# Fitting a minibinder to the strand edge and helix of a DUF3168 protein

An exposed β-strand beside a helix poses a mixed chemical problem. Backbone groups need hydrogen-bond partners, nonpolar side chains offer surface to bury, and nearby charges need water or a counter-charge. The target here, a DUF3168 domain-containing protein from Rhodobacterales, presents all of these to a 66-residue minibinder.

Target sequence: MSYATSAALQMAIYDALQSDSAVSSVLSGHIYDALPSGSLPAIYALIGTEEARDRSDKTHSATLYLVTIRVISESAGFVGAKQAAGAICDAILGSNMVMTRGAISGCWFDRAYARSLKSGGREVSLRFRFHVDDRAITTV

Starting binder: DPDLEPLLAFVLERPSGFRMRVEVFRDKDGLILSVLEPVDPRAPQRADDVSTLVRSWLDVVEAVAQ

Structure prediction before any mutation:
């Protein structure tokens, strides 16, 4: 049950990032839910699927999703990854994301992780929490 | 985590009344930024406050990596 809206949320996040001009300027559309075959671009973002937690009450079905977006950059130093991470935060927290199933009733950032890669590149992971109301079905 | 000591801990408070309790931890391979508040999971975070925090934190990450 907790994963029923996970795909709808991932699509909503993907669409929000792809439609944002600042994200597009930095990532050139290189946003993936699965790595493509072949060579990877110099900078890209991966949308991960994270754990879901039940948040239902007596009148509503709800789930808390933890979603990690990973920025991978081949450049030494964090300049590109920083620009992408900032743009992603602006897009996720500043956009009105619409889901095909369910509705986002809360969205906040709670954690980031940054490291240098053995390749000489950089990784920045951003975790967002999404409170999603499911079964907001009206009989009207 | 009761066993984990942060490198930095502070409260970011904006004129709008927006507050975040922020902690920074060292991990084996990098640095972790953790935002412990807001208290209400449905309360909005301001996008510009978060993006500024993340960018500033990455400047710290780069400086520590030196």
């Amino acid at each position: 049950m907790s994963y029923a809206t996970s795909a709808a949320l991932q699509m909503a996040i993907y669409d929000a990032l792809q439609s944002d001009s600042a994200v597009s300027s930095v990532l050139s559309g290189h946003i993936y839910d699965a790595l493509p075959s072949g060579s990877l671009p110099a900078i890209y973002a991966l949308i991960g699927t994270e754990e879901a937690r039940d948040r239902s009450d007596k009148t509503h079905s709800a789930t808390l999703y933890l979603v990690t977006i990973r920025v991978i950059s081949e450049s030494a130093g964090f300049v590109g990854a920083k620009q992408a991470a900032g743009a992603i935060c602006d897009a996720i927290l500043g956009s009105n994301m619409v889901m095909t199933r369910g509705a986002i009733s809360g969205c906040w950032f709670d954690r980031a992780y940054a490291r240098s890669l053995k390749s000489g590149g950089r990784e920045v992971s951003l975790r967002f929490r999404f409170h999603v109301d499911d079964r907001a079905i009206t009989t009207v | 985590d009761p066993d984990l000591e942060p490198l930095l801990a502070f409260v970011l408070e904006r004129p709008s009344g927006f507050r975040m309790r922020v902690e920074v931890f060292r991990d084996k391979d990098g640095l972790i930024l953790s935002v412990l508040e807001p208290v209400d999971p449905r309360a909005p975070q301001r996008a510009d406050d978060v993006s500024t925090l993340v960018r500033s934190w990455l400047d710290v990450v780069e400086a520590v990596a030196q």

All structures and outcomes are computed rather than measured, with each effect judged by comparing predicted interfaces. Each step makes one or more replacements in the parent, the best design up to that point.

## The binder helix opposite target Asp90 and Leu93

What happens when S51E puts a carboxylate on the binder helix?

Prediction: Affinity is essentially unchanged in the model, and the parent stays. Binder Ser51 rests against target Gly86 and hydrogen-bonds to target Asp90. Glutamate keeps the glycine contact but brings a like charge near the aspartate, which also loses its salt bridge to binder Arg55. These contacts do not explain why no penalty appears.

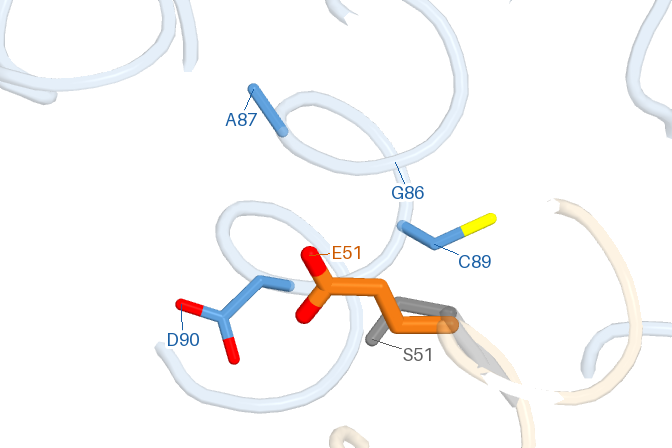
S51E near target Gly86 and Asp90, with the old side chain gray, the new one orange and target residues blue. These views use one predicted model apiece and draw its polar contacts as dashes; the text goes by what most predictions agree on, which may be fewer bonds.

How does the binder respond to two aromatic replacements, I32F+S51Y?

Prediction: The pair underperforms in silico and is dropped. On the binder's third strand, Phe32 meets target Arg111 and Tyr113, as isoleucine does. Binder Tyr51 lies against target Gly86 and Asp90 without serine's hydrogen bond, and binder Arg55 again loses its salt bridge. Covering an aspartate while removing its partners may be costly, but neither replacement is tested alone.

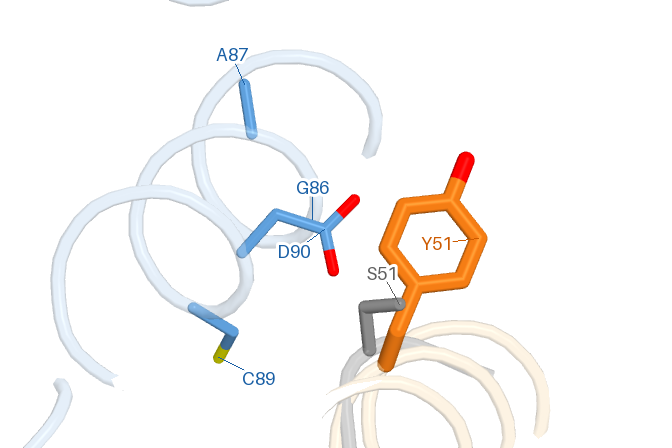
S51Y beside target Gly86, Ala87, Cys89 and Asp90.

What comes of enlarging two nonpolar helix residues with A47V+V50I?

Prediction: Computed affinity is lower, so the parent is retained. Binder Val47 keeps alanine's contact with target Leu93 and adds target Asp90. Binder Ile50 still meets target Leu93 and Phe109 but loses Cys89. Farther along, binder Ser51 and Leu58 part from target Gly86 and Phe78, respectively, suggesting that the added bulk changes how the helix sits.

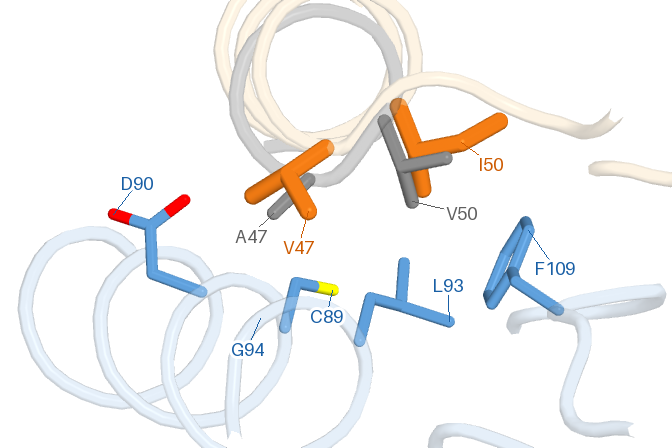
A47V+V50I with target Cys89, Asp90, Leu93 and Phe109.

## The middle and C-terminal end of the helix

Does V24I+A65I, at two positions without steady target contacts, make a difference?

Prediction: This design outperforms the parent in silico, and both replacements carry forward. Binder Ile24, on the second strand, still has no lasting contact with the target, while binder Ile65 at the helix end only grazes target Ala114, Arg115 and Ser116. Better packing within the binder or at the rim is possible, but the contacts establish neither the cause nor which replacement matters.

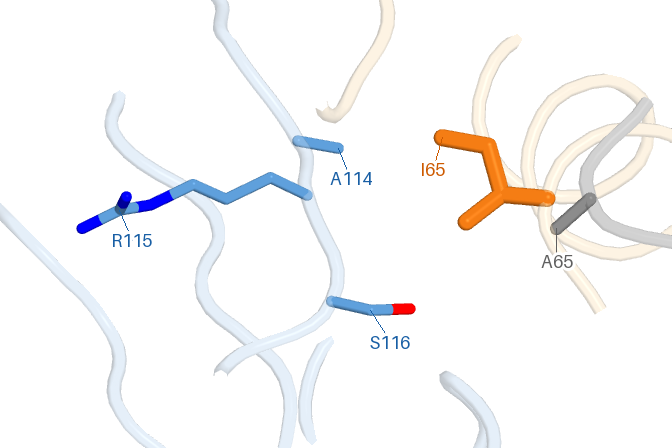
A65I near target Ala114, Arg115 and Ser116.

What if E62A trims a helix glutamate to a methyl group?

Prediction: The variant is level with the parent in silico and is not adopted. Binder Glu62 leans on target Phe78, which alanine hardly reaches. A new hydrogen bond from the backbone of binder Gln66 to target Arg122 may offset that loss.

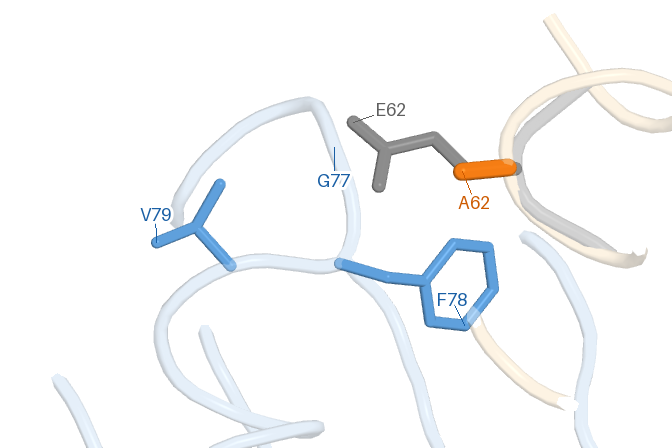
E62A beside target Gly77, Phe78 and Val79.

And what does alanine do in the middle of the helix, with V54A?

Prediction: Modelled affinity is far lower, and valine stays. Binder Val54 nestles against target Cys89 and Phe109, whereas alanine only brushes the cysteine. Removing two methyl groups probably leaves a gap in a nonpolar part of the interface.

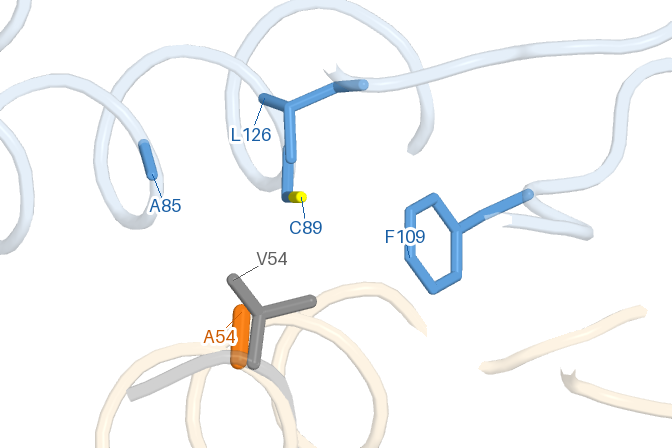
V54A among target Ala85, Cys89, Phe109 and Leu126.

One turn along, how does L58Y fare?

Prediction: It underperforms by a wide margin in silico and is discarded. Binder Leu58 fits against target Lys82 and Val124. Tyrosine loses both and merely skims target Ala114, while binder Arg55 also loses its contact with target Lys82. The long, flat ring and its hydroxyl seem poorly matched to a space that accepts a branched aliphatic group.

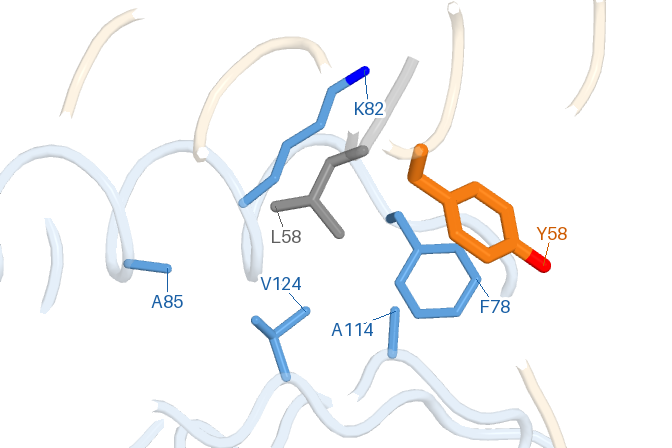
L58Y with target Phe78, Lys82, Ala114 and Val124.

## The binder loop and the start of the helix

What follows when Q45L+I65N makes a loop position nonpolar and the helix end polar?

Prediction: Expected affinity is much lower, and neither replacement is kept. Binder Gln45 lies against target Trp108 and Phe109 and hydrogen-bonds to the latter's backbone. Leucine's side chain cannot form that bond and finds no stable contact. Binder Asn65 gains a hydrogen bond to target Ser116, and binder Glu62 a salt bridge to target Arg122. The lost loop attachment plausibly outweighs these gains, although this step cannot separate the replacements.

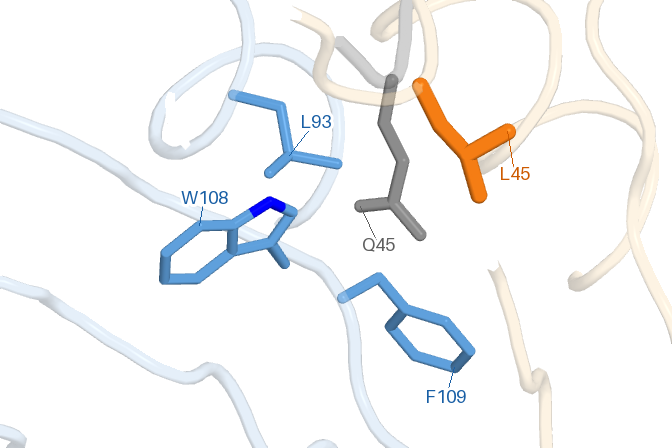
Q45L near target Leu93, Trp108 and Phe109.

What does A47V do on its own?

Prediction: The single replacement underperforms in silico, so alanine remains. Binder Ala47 touches target Leu93, and valine also reaches target Gly94. Binder Ser51 loses target Gly86, as it does with A47V+V50I. Together, the two steps suggest that a small residue here helps the helix settle.

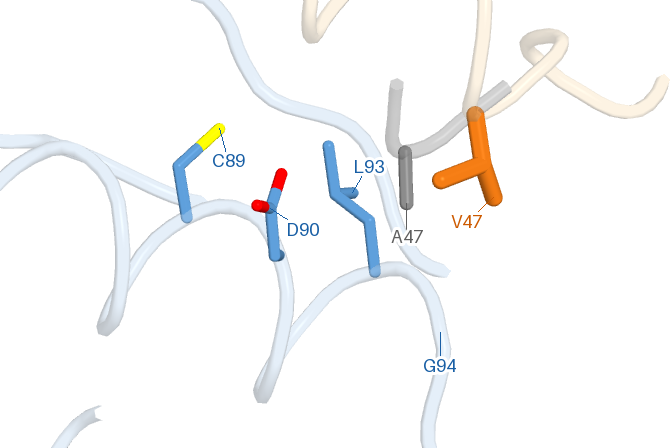
A47V beside target Asp90, Leu93 and Gly94.

How about Q45K+D48F, with a positive charge in the loop and a ring on the helix?

Prediction: Affinity is computed to be lower, and the parent stands. Binder Lys45 gives up glutamine's contacts for a faint approach to target Ile104 and Cys107. Binder Asp48 only grazes target Asp90, and phenylalanine there finds no steady partner. Loss of the loop attachment is again a likely contributor, though D48F may share the blame.

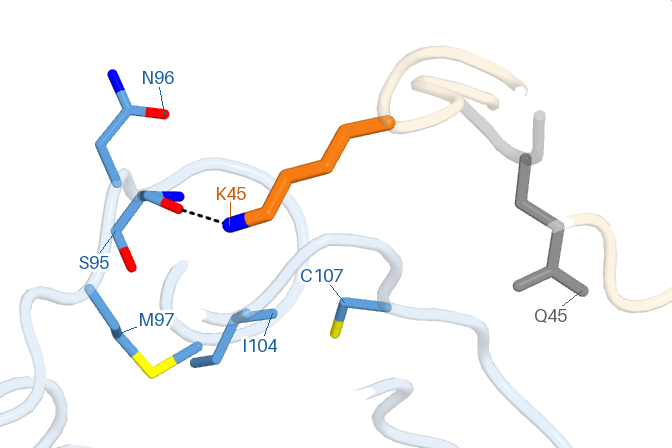
Q45K near target Ile104 and Cys107, with the old binder overlaid on the new pose.

What is the effect of Q45G+D59E, which removes the loop side chain and lengthens an acidic one on the helix?

Prediction: The combination underperforms in silico and is set aside. Binder Gly45 has no lasting target contact, while binder Glu59 preserves aspartate's salt bridge to target Lys82. New polar contacts appear elsewhere, but binder Val35 separates from target Asp110, as in each variant lacking Gln45. The glutamine may therefore help seat the neighboring strand.

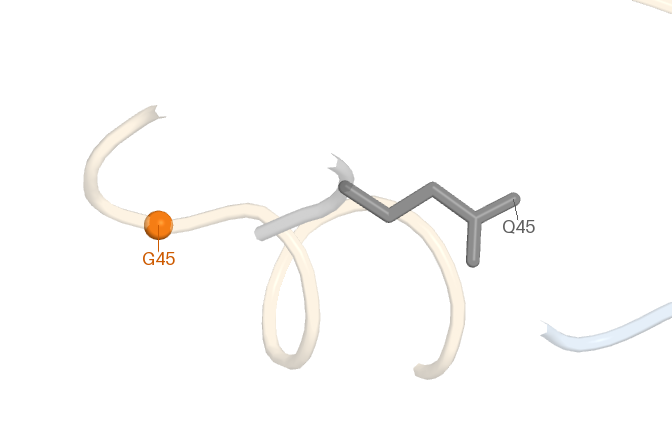
Q45G with the old binder overlaid on the new pose and no target residue near enough to draw.

## Along the target's strand edge

Does it matter if D29N neutralizes a binder loop residue?

Prediction: Modelled affinity holds steady, and the parent is kept. Binder Asp29 rests on target Arg115, whereas asparagine makes only glancing contacts from target Tyr113 to Ser116. The charge appears dispensable in this pose.

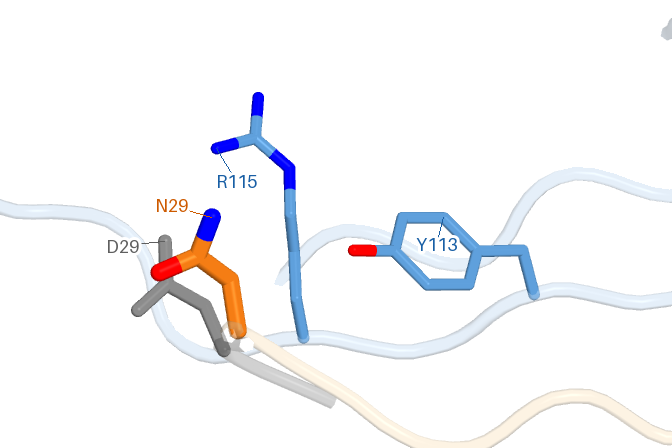
D29N beside target Tyr113 and Arg115.

What happens when I32V shortens a strand side chain by one carbon?

Prediction: The two designs perform about alike in silico, so isoleucine stays. Either residue contacts target Arg111 and Tyr113, and both have the β-branching that suits strands. Binder Asp27 loses its hydrogen bond and packing with target Tyr113 at no evident cost.

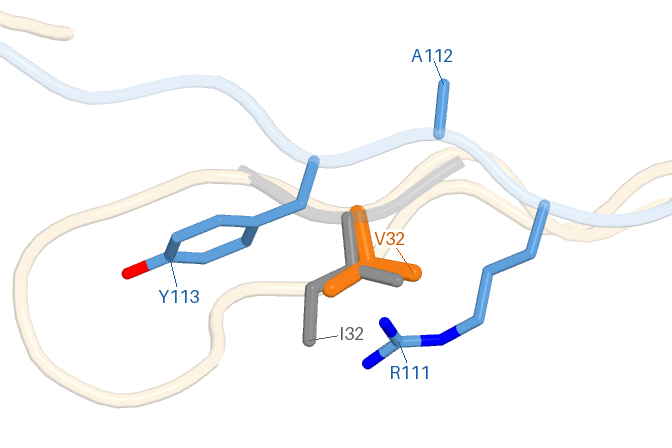
I32V with target Arg111, Ala112 and Tyr113.

How does W57F, a smaller ring on the binder helix, affect the complex?

Prediction: Computed affinity is higher, and this design becomes the parent. Binder Trp57 spans target Ala112, Tyr113 and Ala114, while Phe57 touches only Ala114. The pose also shifts. Binder Leu31 trades its backbone pairing with target Ala114 for packing against target Leu117, binder Met20 reaches target Phe109, and binder Asp29 forms a salt bridge with target Lys118. The smaller ring may let the strands pair in a more favorable alignment.

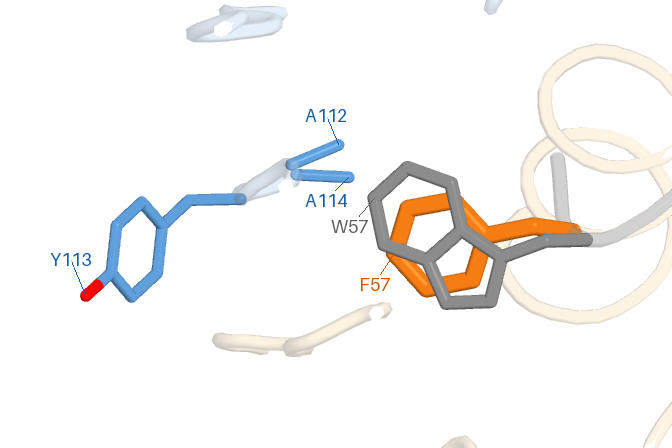
W57F against target Ala112, Tyr113 and Ala114.

In this pose, what does L31R do on the binder's third strand?

Prediction: Expected affinity is about the same, and leucine is retained. Binder Leu31 contacts target Leu117 and Lys118, and arginine keeps only the lysine. Binder Asp29 loses its salt bridge, and binder Ile32 its hydrogen bonds to target Ser116. Why these losses are tolerated is unclear.

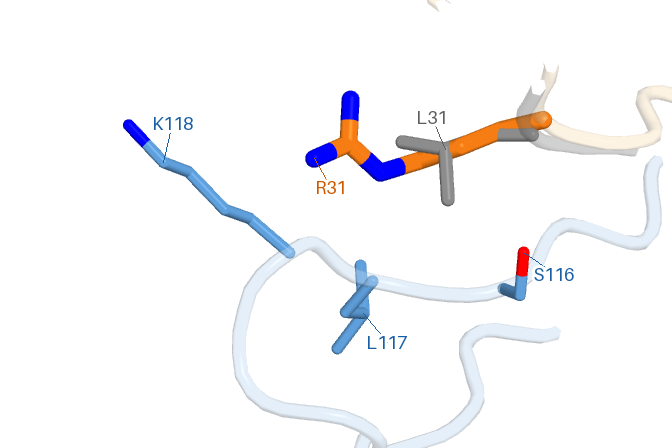
L31R near target Ser116, Leu117 and Lys118.

What results from placing arginine on both strand and helix with S34R+D59R?

Prediction: The design underperforms heavily in silico and is rejected. Binder Ser34 pairs through its backbone with target Ala114, but Arg34 only brushes target Asp110 and Arg111. Binder Arg59 cannot reproduce aspartate's salt bridge to target Lys82. The pose moves again, undoing the contacts that binder Met20, Asp29 and Leu31 gain with W57F. Disturbed strand pairing, charge reversal or both could be responsible.

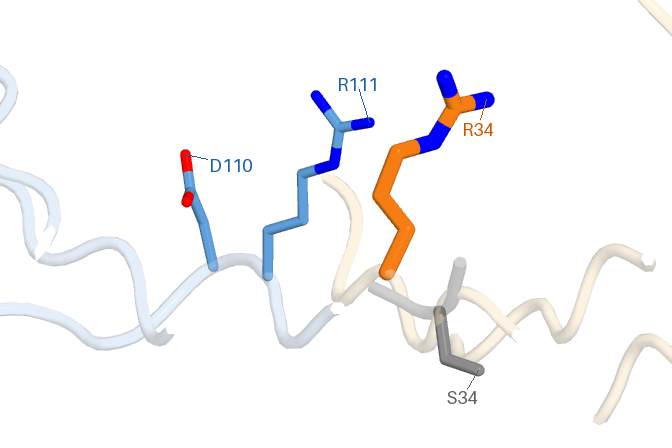
S34R near target Asp110 and Arg111, with the old binder overlaid on the new pose.

## The whole interface

The best design carries V24I+A65I+W57F, and its predicted affinity is far higher than that of the starting binder.

Final sequence: DPDLEPLLAFVLERPSGFRMRVEIFRDKDGLILSVLEPVDPRAPQRADDVSTLVRSFLDVVEAVIQ

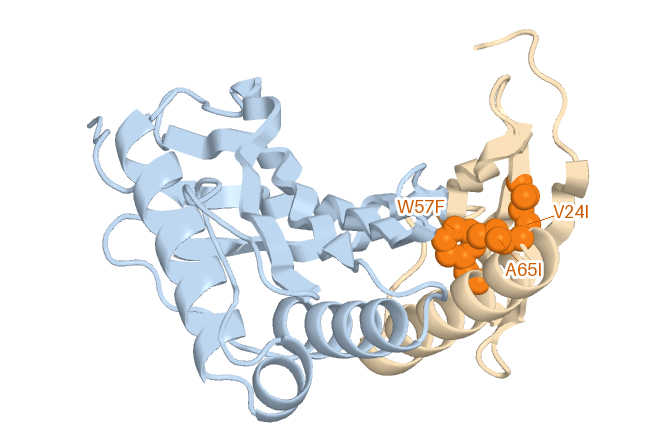
The final complex, with the target pale blue, the binder pale orange and side chains that differ from the start as orange spheres.

The predictions favor a binder that pairs a strand with the target's edge and lays a helix alongside it. In the confidently modelled final interface, binder Ile32, Ser34 and Leu36 make backbone hydrogen bonds with target Ser116, Ala114 and Ala112, respectively. This alignment comes with phenylalanine in place of tryptophan at binder position 57.

On the helix, they favor closely sized nonpolar side chains: small Ala47 against target Leu93, Val50 and Val54 against target Phe109, and Leu58 against target Phe78, Lys82 and Val124. Binder Ile24 and Ile65 are supported only as a pair. Among polar residues, the models favor keeping binder Gln45 for the backbone of target Phe109 and an acid at binder position 59 for target Lys82, though both lessons rest on combined replacements.

The clearest changes to avoid, by these predictions, are shrinking binder Val54 to alanine, swapping Leu58 for tyrosine and enlarging Ala47 to valine. Binder positions 29, 31, 32, 51 and 62 each tolerate the single replacement tried there, with no predicted gain in affinity.